The target is a transcriptional regulator of the TetR family. Its site joins two stretches of helix and loop, one largely charged, the other rich in aromatic side chains.

Target sequence: MTPSPTAARATAGREPKQERAVRTRAQVLETAAELFAERGYDATSIVDIAERVGMTKGAVYFHFKNKEAMAIAVVESNYDRWPALLREVRTENLDPRSTVLALLDRTARAFHTDRTIQAGARLQSERSLIGTPLPEPYVGWIDLLAGLFEEAERAGQLKKGLNPRTAARVVVSSFYGMQHISDVLHHRADLMERWRELRDITLEAVLPSDQAPA

Starting design, a 94-residue minibinder: GRRRDSEEDEEALEEYLERLEREMRRRASRIDGDLSDDDLYDRFFRLFERFYEELERFLEKHGLEGSKEAEKAMEKLWSYMQELYQEFLRRRRR

Predicted starting complex, target first:
């Protein structure tokens, strides 16, 4: 049947659809994400999810055949989020450097406050507990940022001689490490401060604000 | 499981699942093809809940709760329901 990934909701509203099915599935998935973020994959049960969402176990199972399917759906919804954020940022009509910074700032805010994003990060760190491969982490992020760094390169804003894809890998690695350490040590309470440090050091090195034109 | 897992319990579960699948198909065949999408969802939702509860009771009676066999049985029931639901949707569009 029709899944309701976050990125597809606006498009799905054009056809007669199973509106109740879509809404109910979204409720179950959000609840699963909250529990995954709070307790981790292994410590979350179908019973816990059913109780939290106010449904029977059968009702939860109607939408997801097992806990692995829920974990995959959470991760997939996160993966769809990043292109959506970029589309939002592009409505601001910023130069390439500012576009990257705005995107990453919104991404940091999402890691700071969005339970589904936090759940996805935790599920990826717990991949060995999940019997089915999760969607490949990081690659979509690297691809998306590499494209933005290519734009910055054409605008003269990328550090001279730096390969756009290399820049993307370094930034994604730094960002992931930053949010992970913040989560482990401080439950992300310091995340926005750590993001500003990463921005001012790493993003400044990759996208120098005062680079002389040729 | 709590009880020693045996070929007899596994065979009994497979036979029971086949009976559930046949009954599920029988009941699904009586669902009105002219229902709205939300009403159709509600009917398959309730049908699945009923059969899920029946399977749960069977698993409990046989001491299979939480076993690998129970997990596989739940997934089979789910898959069969999805298959029926998709068949029903396809027939409506013809």
């Amino acid at each position: 049947m029709t899944p309701s990934p976050t990125a597809a909701r606006a498009t799905a509203g054009r056809e007669p659809k199973q509106e109740r099915a879509v809404r109910t599935r979204a409720q179950v998935l959000e609840t699963a994400a909250e529990l995954f973020a709070e307790r981790g994959y292994d410590a979350t049960s179908i019973v816990d999810i059913a109780e939290r969402v106010g449904m029977t176990k059968g009702a939860v199972y109607f939408h997801f055949k097992n806990k692995e399917a829920m974990a995959i759906a959470v991760v997939e919804s996160n993966y769809d989020r990043w292109p959506a954020l970029l589309r939002e940022v592009r409505t601001e009509n910023l130069d390439p450097r500012s576009t990257v910074l705005a995107l990453l700032d919104r991404t940091a805010r999402a890691f700071h406050t969005d339970r589904t994003i936090q759940a996805g990060a935790r599920l990826q760190s717990e991949r060995s507990l999940i019997g089915t491969p999760l969607p490949e982490p990081y690659v979509g992020w690297i691809d998306l940022l590499a494209g933005l760094f290519e734009e910055a390169e054409r605008a003269g804003q990328l550090k001279k001689g730096l390969n756009p894809r290399t820049a993307a890998r370094v930034v994604v690695s730094s960002f992931y490490g930053m949010q992970h350490i913040s989560d482990v040590l401080h439950h992300r309470a310091d995340l926005m401060e750590r993001w500003r440090e990463l921005r001012d050091i790493t993003l400044e090195a990759v996208l120098p604000s005062d680079q002389a034109p040729a | 499981g709590r009880r020693r897992d045996s070929e007899e319990d596994e065979e009994a579960l497979e036979e029971y699942l086949e009976r559930l699948e046949r009954e599920m198909r029988r009941r699904a065949s009586r669902i009105d093809g002219d229902l709205s999408d939300d009403d159709l969802y509600d009917r398959f939702f309730r049908l699945f809940e009923r059969f899920y509860e029946e399977l749960e009771r069977f698993l409990e009676k046989h001491g299979l709760e939480g076993s690998k066999e129970a997990e596989k049985a739940m997934e089979k029931l789910w898959s069969y329901m999805q298959e029926l639901y998709q068949e029903f949707l396809r027939r409506r569009r013809r």

The binder's second and third helices face target residues Lys17 to Thr24 and Thr56 to Asn66. Every structure and outcome here is computed, not measured. Each round mutates the working design, meaning the best binder so far.

## Round 1

Q: What does p.Asp38Arg/p.Asp42Glu/p.Phe48Ile/p.Gln86Met do to the interaction?

A: It is predicted to loosen it greatly. Binder Asp38 and Asp42 normally engage target Arg20, so an arginine at 38 may be repelled, but the variant has no reliable pose to confirm this.

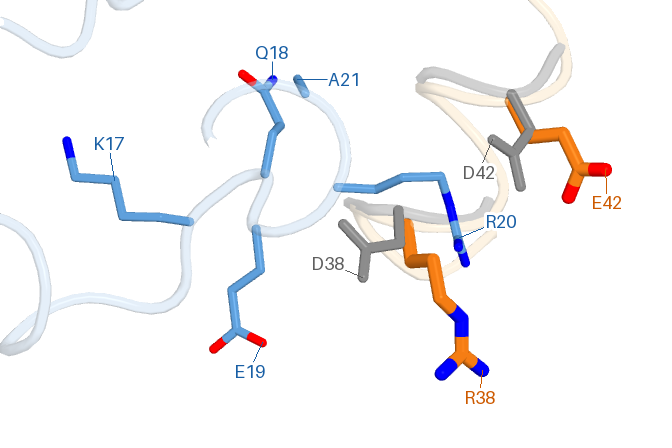
Mutations p.Asp38Arg/p.Asp42Glu overlaid on the earlier pose near target Arg20, with old side chains gray, new ones orange and target residues blue. These views use one predicted model apiece and draw its polar contacts as dashes; some don't hold up in repeat predictions, and the text doesn't count them.

## Round 2

Q: Does p.Phe44Ser/p.Lys61Glu leave binding intact?

A: No, it impairs predicted binding. Binder position 44 still touches target Phe62, but serine probably covers that ring less well than phenylalanine. Binder position 61 makes no lasting contact either way.

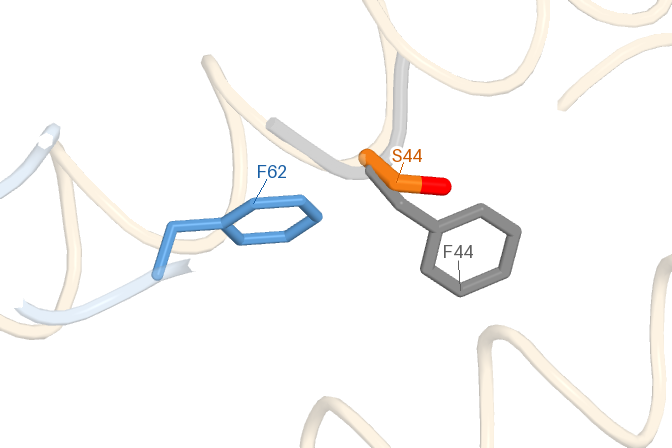
Mutation p.Phe44Ser beside target Phe62.

## Round 3

Q: Does the p.Tyr85Trp/p.Gln86Pro variant hold the target more tightly?

A: Seemingly not; its modelled grip loosens sharply. The binder shifts, and tryptophan keeps neither the tyrosine's hydrogen bond to target Gln18 nor its contact with target Phe62. Proline may also distort the third helix.

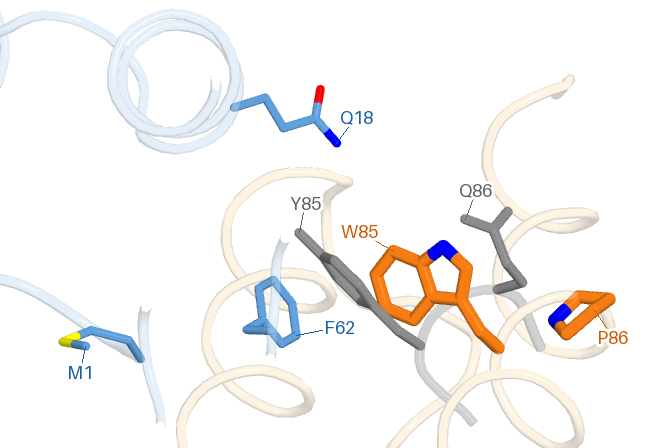
Mutations p.Tyr85Trp/p.Gln86Pro with target Gln18 and Phe62.

## Round 4

Q: How does p.Phe44Met/p.Phe48Tyr/p.Tyr85Leu/p.Gln86Leu affect the interaction?

A: The computed interaction is far weaker, with no dependable pose. Three binder rings around target Phe62 change together, which plausibly spoils their fit.

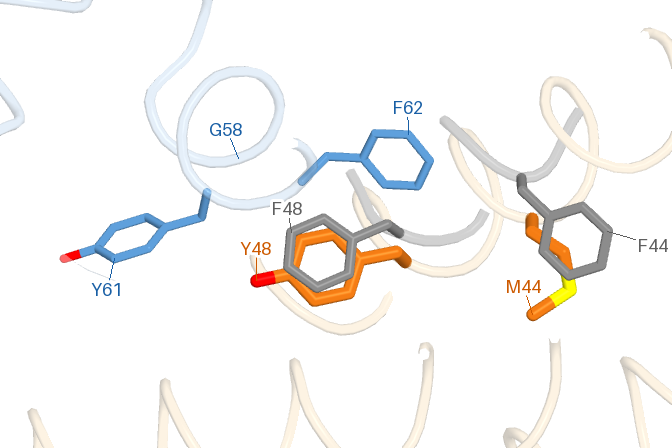
Mutations p.Phe44Met/p.Phe48Tyr with target Gly58, Tyr61 and Phe62.

## Round 5

Q: Does binding survive p.Asp42Glu/p.Trp78Asp intact?

A: No, predicted binding suffers badly, and the binder's placement is uncertain. Binder Trp78 hydrogen-bonds to the backbone of target Tyr61 and Phe62 and lies against target Phe62, Phe64 and Lys65. A small, charged aspartate is unlikely to fill either role.

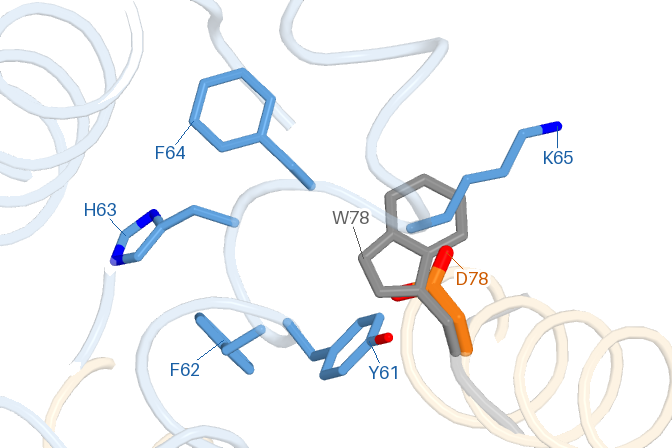
Mutation p.Trp78Asp overlaid on the earlier pose, with target Tyr61 to Lys65.

## Round 6

Q: Does p.Asp37Leu/p.Tyr41Val give a tighter hold?

A: Seemingly not; the modelled hold is much looser. The pose moves, and binder position 37 leaves target Lys17 and Gln18. Binder Tyr41 spans target Arg20, Ala21, Phe62 and His63, hydrogen-bonding to the last, whereas the shorter valine reaches only Phe62.

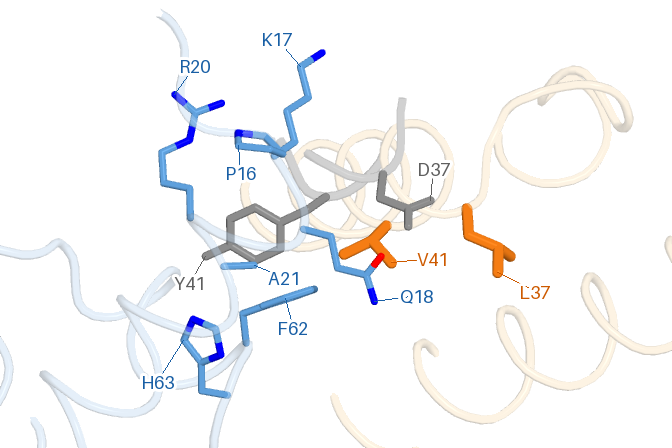
Mutations p.Asp37Leu/p.Tyr41Val with target Lys17, Gln18, Phe62 and His63.

## Round 7

Q: What does p.Glu49Tyr/p.Met81Leu do to the interaction?

A: It greatly loosens the predicted interaction. Binder Tyr49 keeps the hydrogen bond to target Thr56, and binder Leu81 still meets target Phe62, so local contacts explain little. The pose shifts, however, costing contacts with target Gln18 and Glu19.

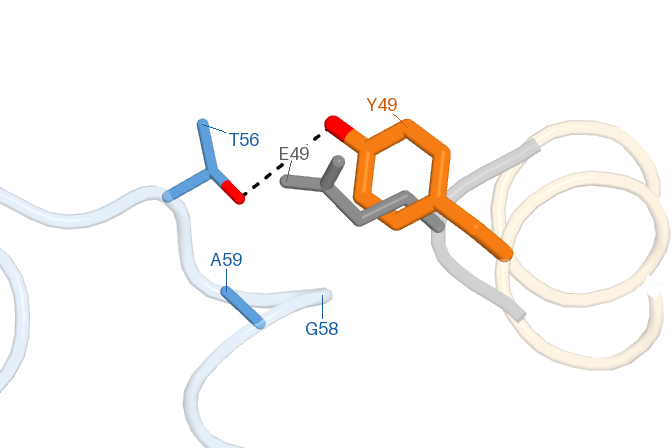
Mutation p.Glu49Tyr with target Thr56, Gly58 and Ala59.

## Round 8

Q: Does p.Glu10Ala/p.Glu71Gln/p.Met74Ile/p.Arg94Ala leave binding intact?

A: Yes, and predicted binding improves, so this variant replaces the start as the working design. Binder Ile74 rests against target Tyr61, where methionine had no steady contact, and binder Gln71 grazes target Tyr61, Lys65 and Asn66. Neither alanine engages the target. The added hydrophobic packing may outweigh contacts lost at target Gln18 and Glu19 as the pose shifts, though no mutation is tested alone.

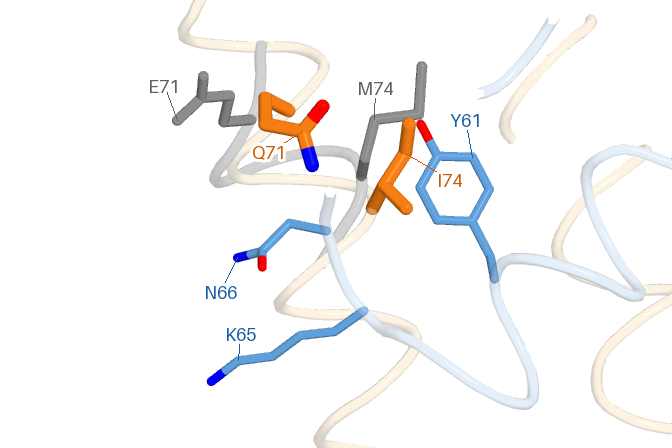
Mutations p.Glu71Gln/p.Met74Ile with target Tyr61, Lys65 and Asn66.

## Round 9

Q: Does the p.Asp42Glu/p.Phe45Leu variant hold on more tightly?

A: Seemingly yes; its modelled grip tightens, and it becomes the working design. After round 8, binder Asp42 touches target Lys17; the longer glutamate instead forms a salt bridge with target Arg20. Binder Leu45 preserves contact with target Ala59 and Phe62, while a shift restores binder Asp38's hydrogen bonds to the target backbone. Either mutation could be responsible, and the losses in rounds 1 and 5 probably reflect the mutations accompanying p.Asp42Glu.

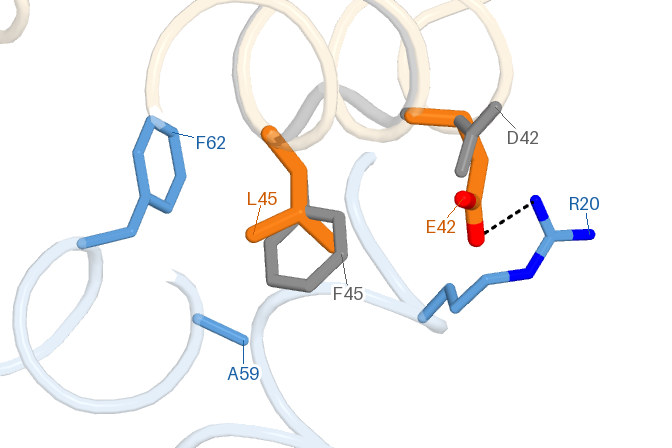
Mutations p.Asp42Glu/p.Phe45Leu with target Arg20, Ala59 and Phe62, the old binder overlaid on the new pose.

## Round 10

Q: How does p.Asp38Gln/p.Phe48Leu/p.Glu56Asn/p.Leu89Pro change the interaction?

A: It weakens the computed interaction severely, leaving no trustworthy pose. Asparagine lacks the charge that pairs binder Glu56 with target Lys57, and proline may bend the helix near target Gln18.

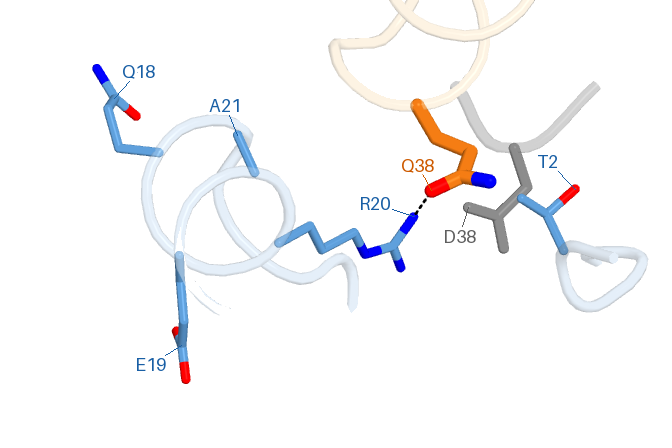
Mutation p.Asp38Gln with target Glu19 and Arg20.

## Round 11

Q: Is binding preserved with p.Tyr41Arg/p.Phe44Trp/p.Tyr52Leu/p.Gln82Ala?

A: No, predicted binding falls steeply. In a shifted pose, binder position 41 trades its central contacts for target Thr6, and binder Leu52 only skims the tyrosine's former partners. Alanine loses the hydrogen bond to target Phe62's backbone, although tryptophan still meets that residue.

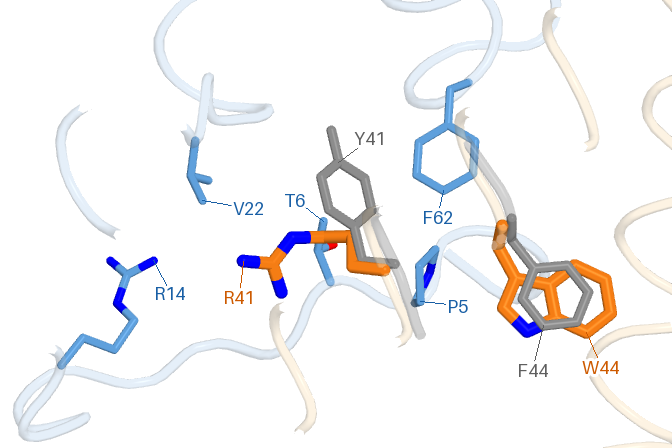
Mutations p.Tyr41Arg/p.Phe44Trp with target Thr6 and Phe62, the old binder overlaid on the new pose.

## Round 12

Q: Does p.Glu42Gln/p.Phe44Trp/p.Leu45Ala/p.Met81Ser strengthen the grip?

A: Seemingly not; the modelled grip loosens. Neutral glutamine forfeits the salt bridge to target Arg20. Packing thins too: alanine misses target Ala59, tryptophan merely brushes target Phe62, and serine loses touch with it.

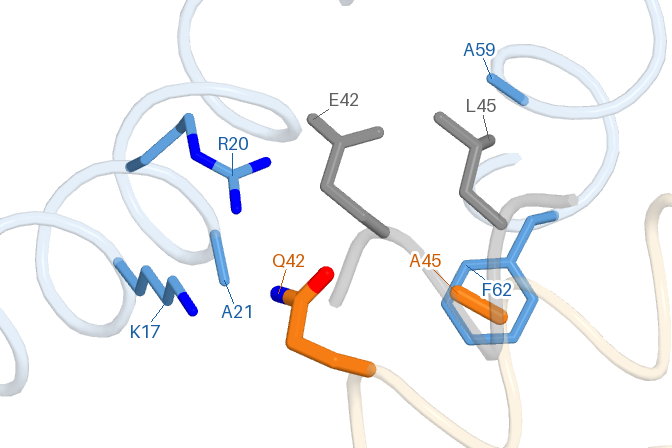
Mutations p.Glu42Gln/p.Leu45Ala with target Arg20, Ala59 and Phe62.

## Round 13

Q: What does p.Tyr41Val/p.Phe44Tyr/p.Glu49Lys/p.Glu56Lys do to the interaction?

A: It is predicted to loosen it drastically. No clear pose emerges, but likely causes include losing binder Tyr41's ring and placing positive charge near target Lys57.

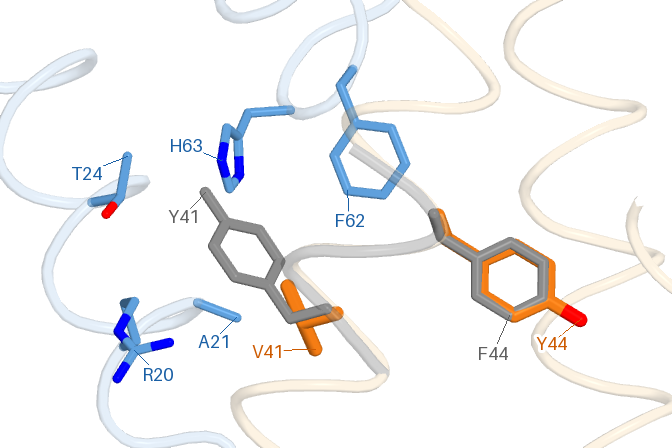
Mutations p.Tyr41Val/p.Phe44Tyr overlaid on the earlier pose, with target Arg20, Phe62 and His63.

## Round 14

Q: Does p.Tyr41Ala/p.Glu75Thr leave binding intact?

A: No, it impairs computed binding. Binder Ala41 scarcely reaches target Phe62, and the two shorter side chains give up hydrogen bonds to target His63 and Asn66, respectively.

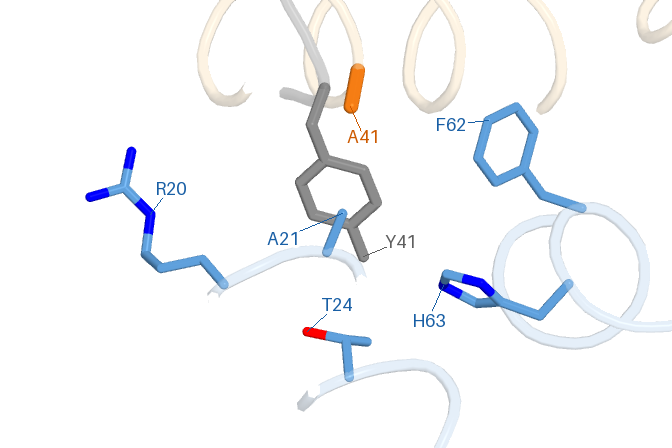
Mutation p.Tyr41Ala with target Arg20, Phe62 and His63.

## Round 15

Q: Does the p.Glu49Tyr/p.Ile74Gln variant hold on more tightly?

A: Seemingly not; its predicted grip is far weaker and its pose unresolved. Polar glutamine may suit target Tyr61 less well than isoleucine, and tyrosine may be too bulky beside target Gly58, which would also fit round 7.

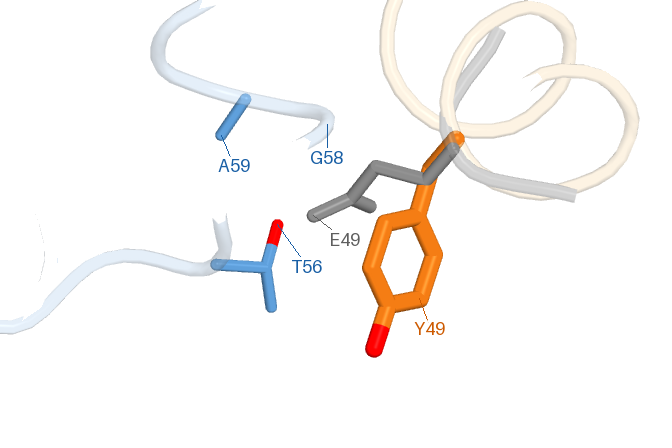
Mutation p.Glu49Tyr overlaid on the earlier pose, with target Thr56, Gly58 and Ala59.

## Round 16

Q: How does p.Asp38Glu/p.Tyr41Thr/p.Phe48Ile/p.Tyr52Phe affect the interaction?

A: The modelled interaction is much looser, without a settled pose. Removing the rings at binder positions 41 and 48 probably uncovers target Phe62, but the individual effects cannot be separated.

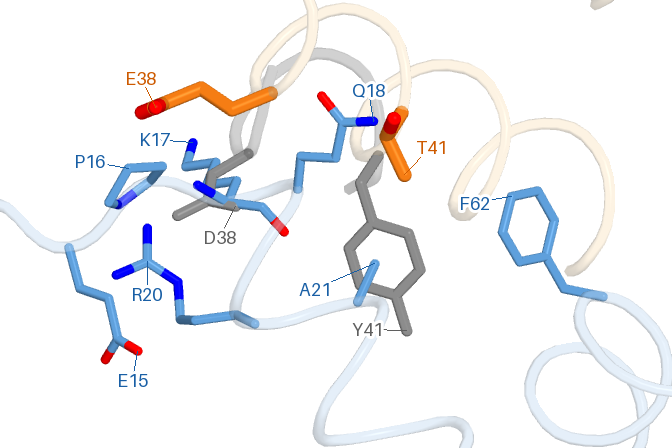
Mutations p.Asp38Glu/p.Tyr41Thr with target Arg20, Ala21 and Phe62.

## Round 17

Q: Does binding stay intact with p.Asp37Glu/p.Phe48Leu/p.Glu56Asn/p.Leu89Arg?

A: No, predicted binding declines. Binder Leu48 keeps target Phe62 but loses Gly58 and Tyr61, and the salt bridge to target Lys57 disappears. Binder Arg89 pairs with target Glu19, but binder Glu37 brings a like charge close to that same residue.

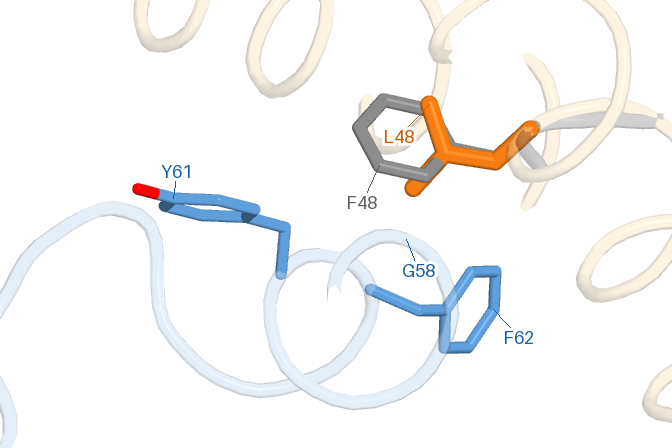
Mutation p.Phe48Leu with target Gly58, Tyr61 and Phe62.

## Round 18

Q: Does the p.Asp37Trp/p.Leu89His variant hold the target more tightly?

A: Seemingly not; its predicted grip stays similar, and the working design stands. Tryptophan keeps target Lys17 and Gln18 and adds Glu15, while histidine replaces packing against target Gln18 with a hydrogen bond. This edge appears tolerant.

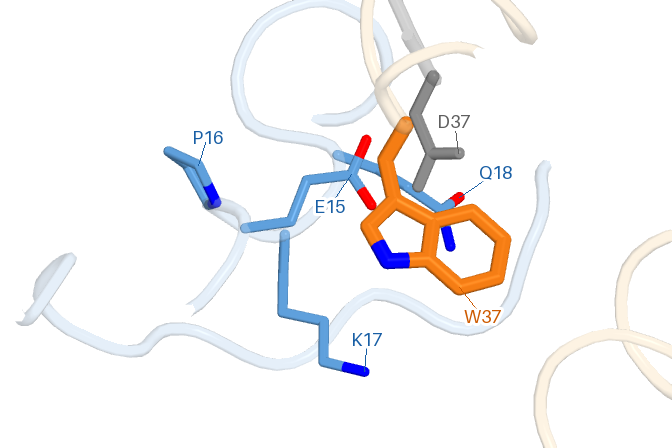
Mutation p.Asp37Trp with target Glu15 to Gln18.

## What the target wants

The best design comes from round 9 and is predicted to bind far better than the start. It carries p.Glu10Ala/p.Asp42Glu/p.Phe45Leu/p.Glu71Gln/p.Met74Ile/p.Arg94Ala.

Final sequence: GRRRDSEEDAEALEEYLERLEREMRRRASRIDGDLSDDDLYERFLRLFERFYEELERFLEKHGLEGSKEAQKAIEKLWSYMQELYQEFLRRRRA

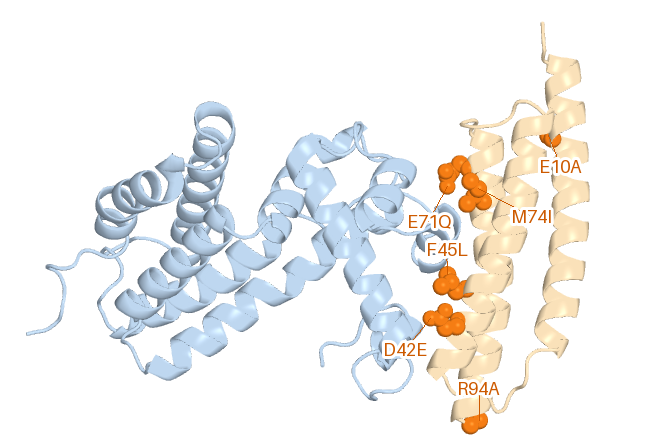
The final complex, with the target pale blue, the binder pale orange and side chains changed from the start as orange spheres.

The predictions favor a hydrophobic cradle around target Tyr61 and Phe62: aromatic binder residues Phe44, Phe48, Tyr52, Trp78 and Tyr85, supported by Leu45, Ile74 and Met81. Binder Tyr41 links both halves of the site, and every variant replacing it fares worse.

Around this core, they favor binder Glu42 and Glu56 opposite target Arg20 and Lys57, and binder Glu49 and Glu75 hydrogen-bonding to target Thr56 and Asn66. Binder Asp38, Trp78 and Gln82 anchor the target backbone.

Because mutations come in groups, these preferences remain inferences. The predictions argue against small or polar replacements in the cradle, neutralizing or reversing the paired acids, tyrosine at binder position 49, and proline in the third helix.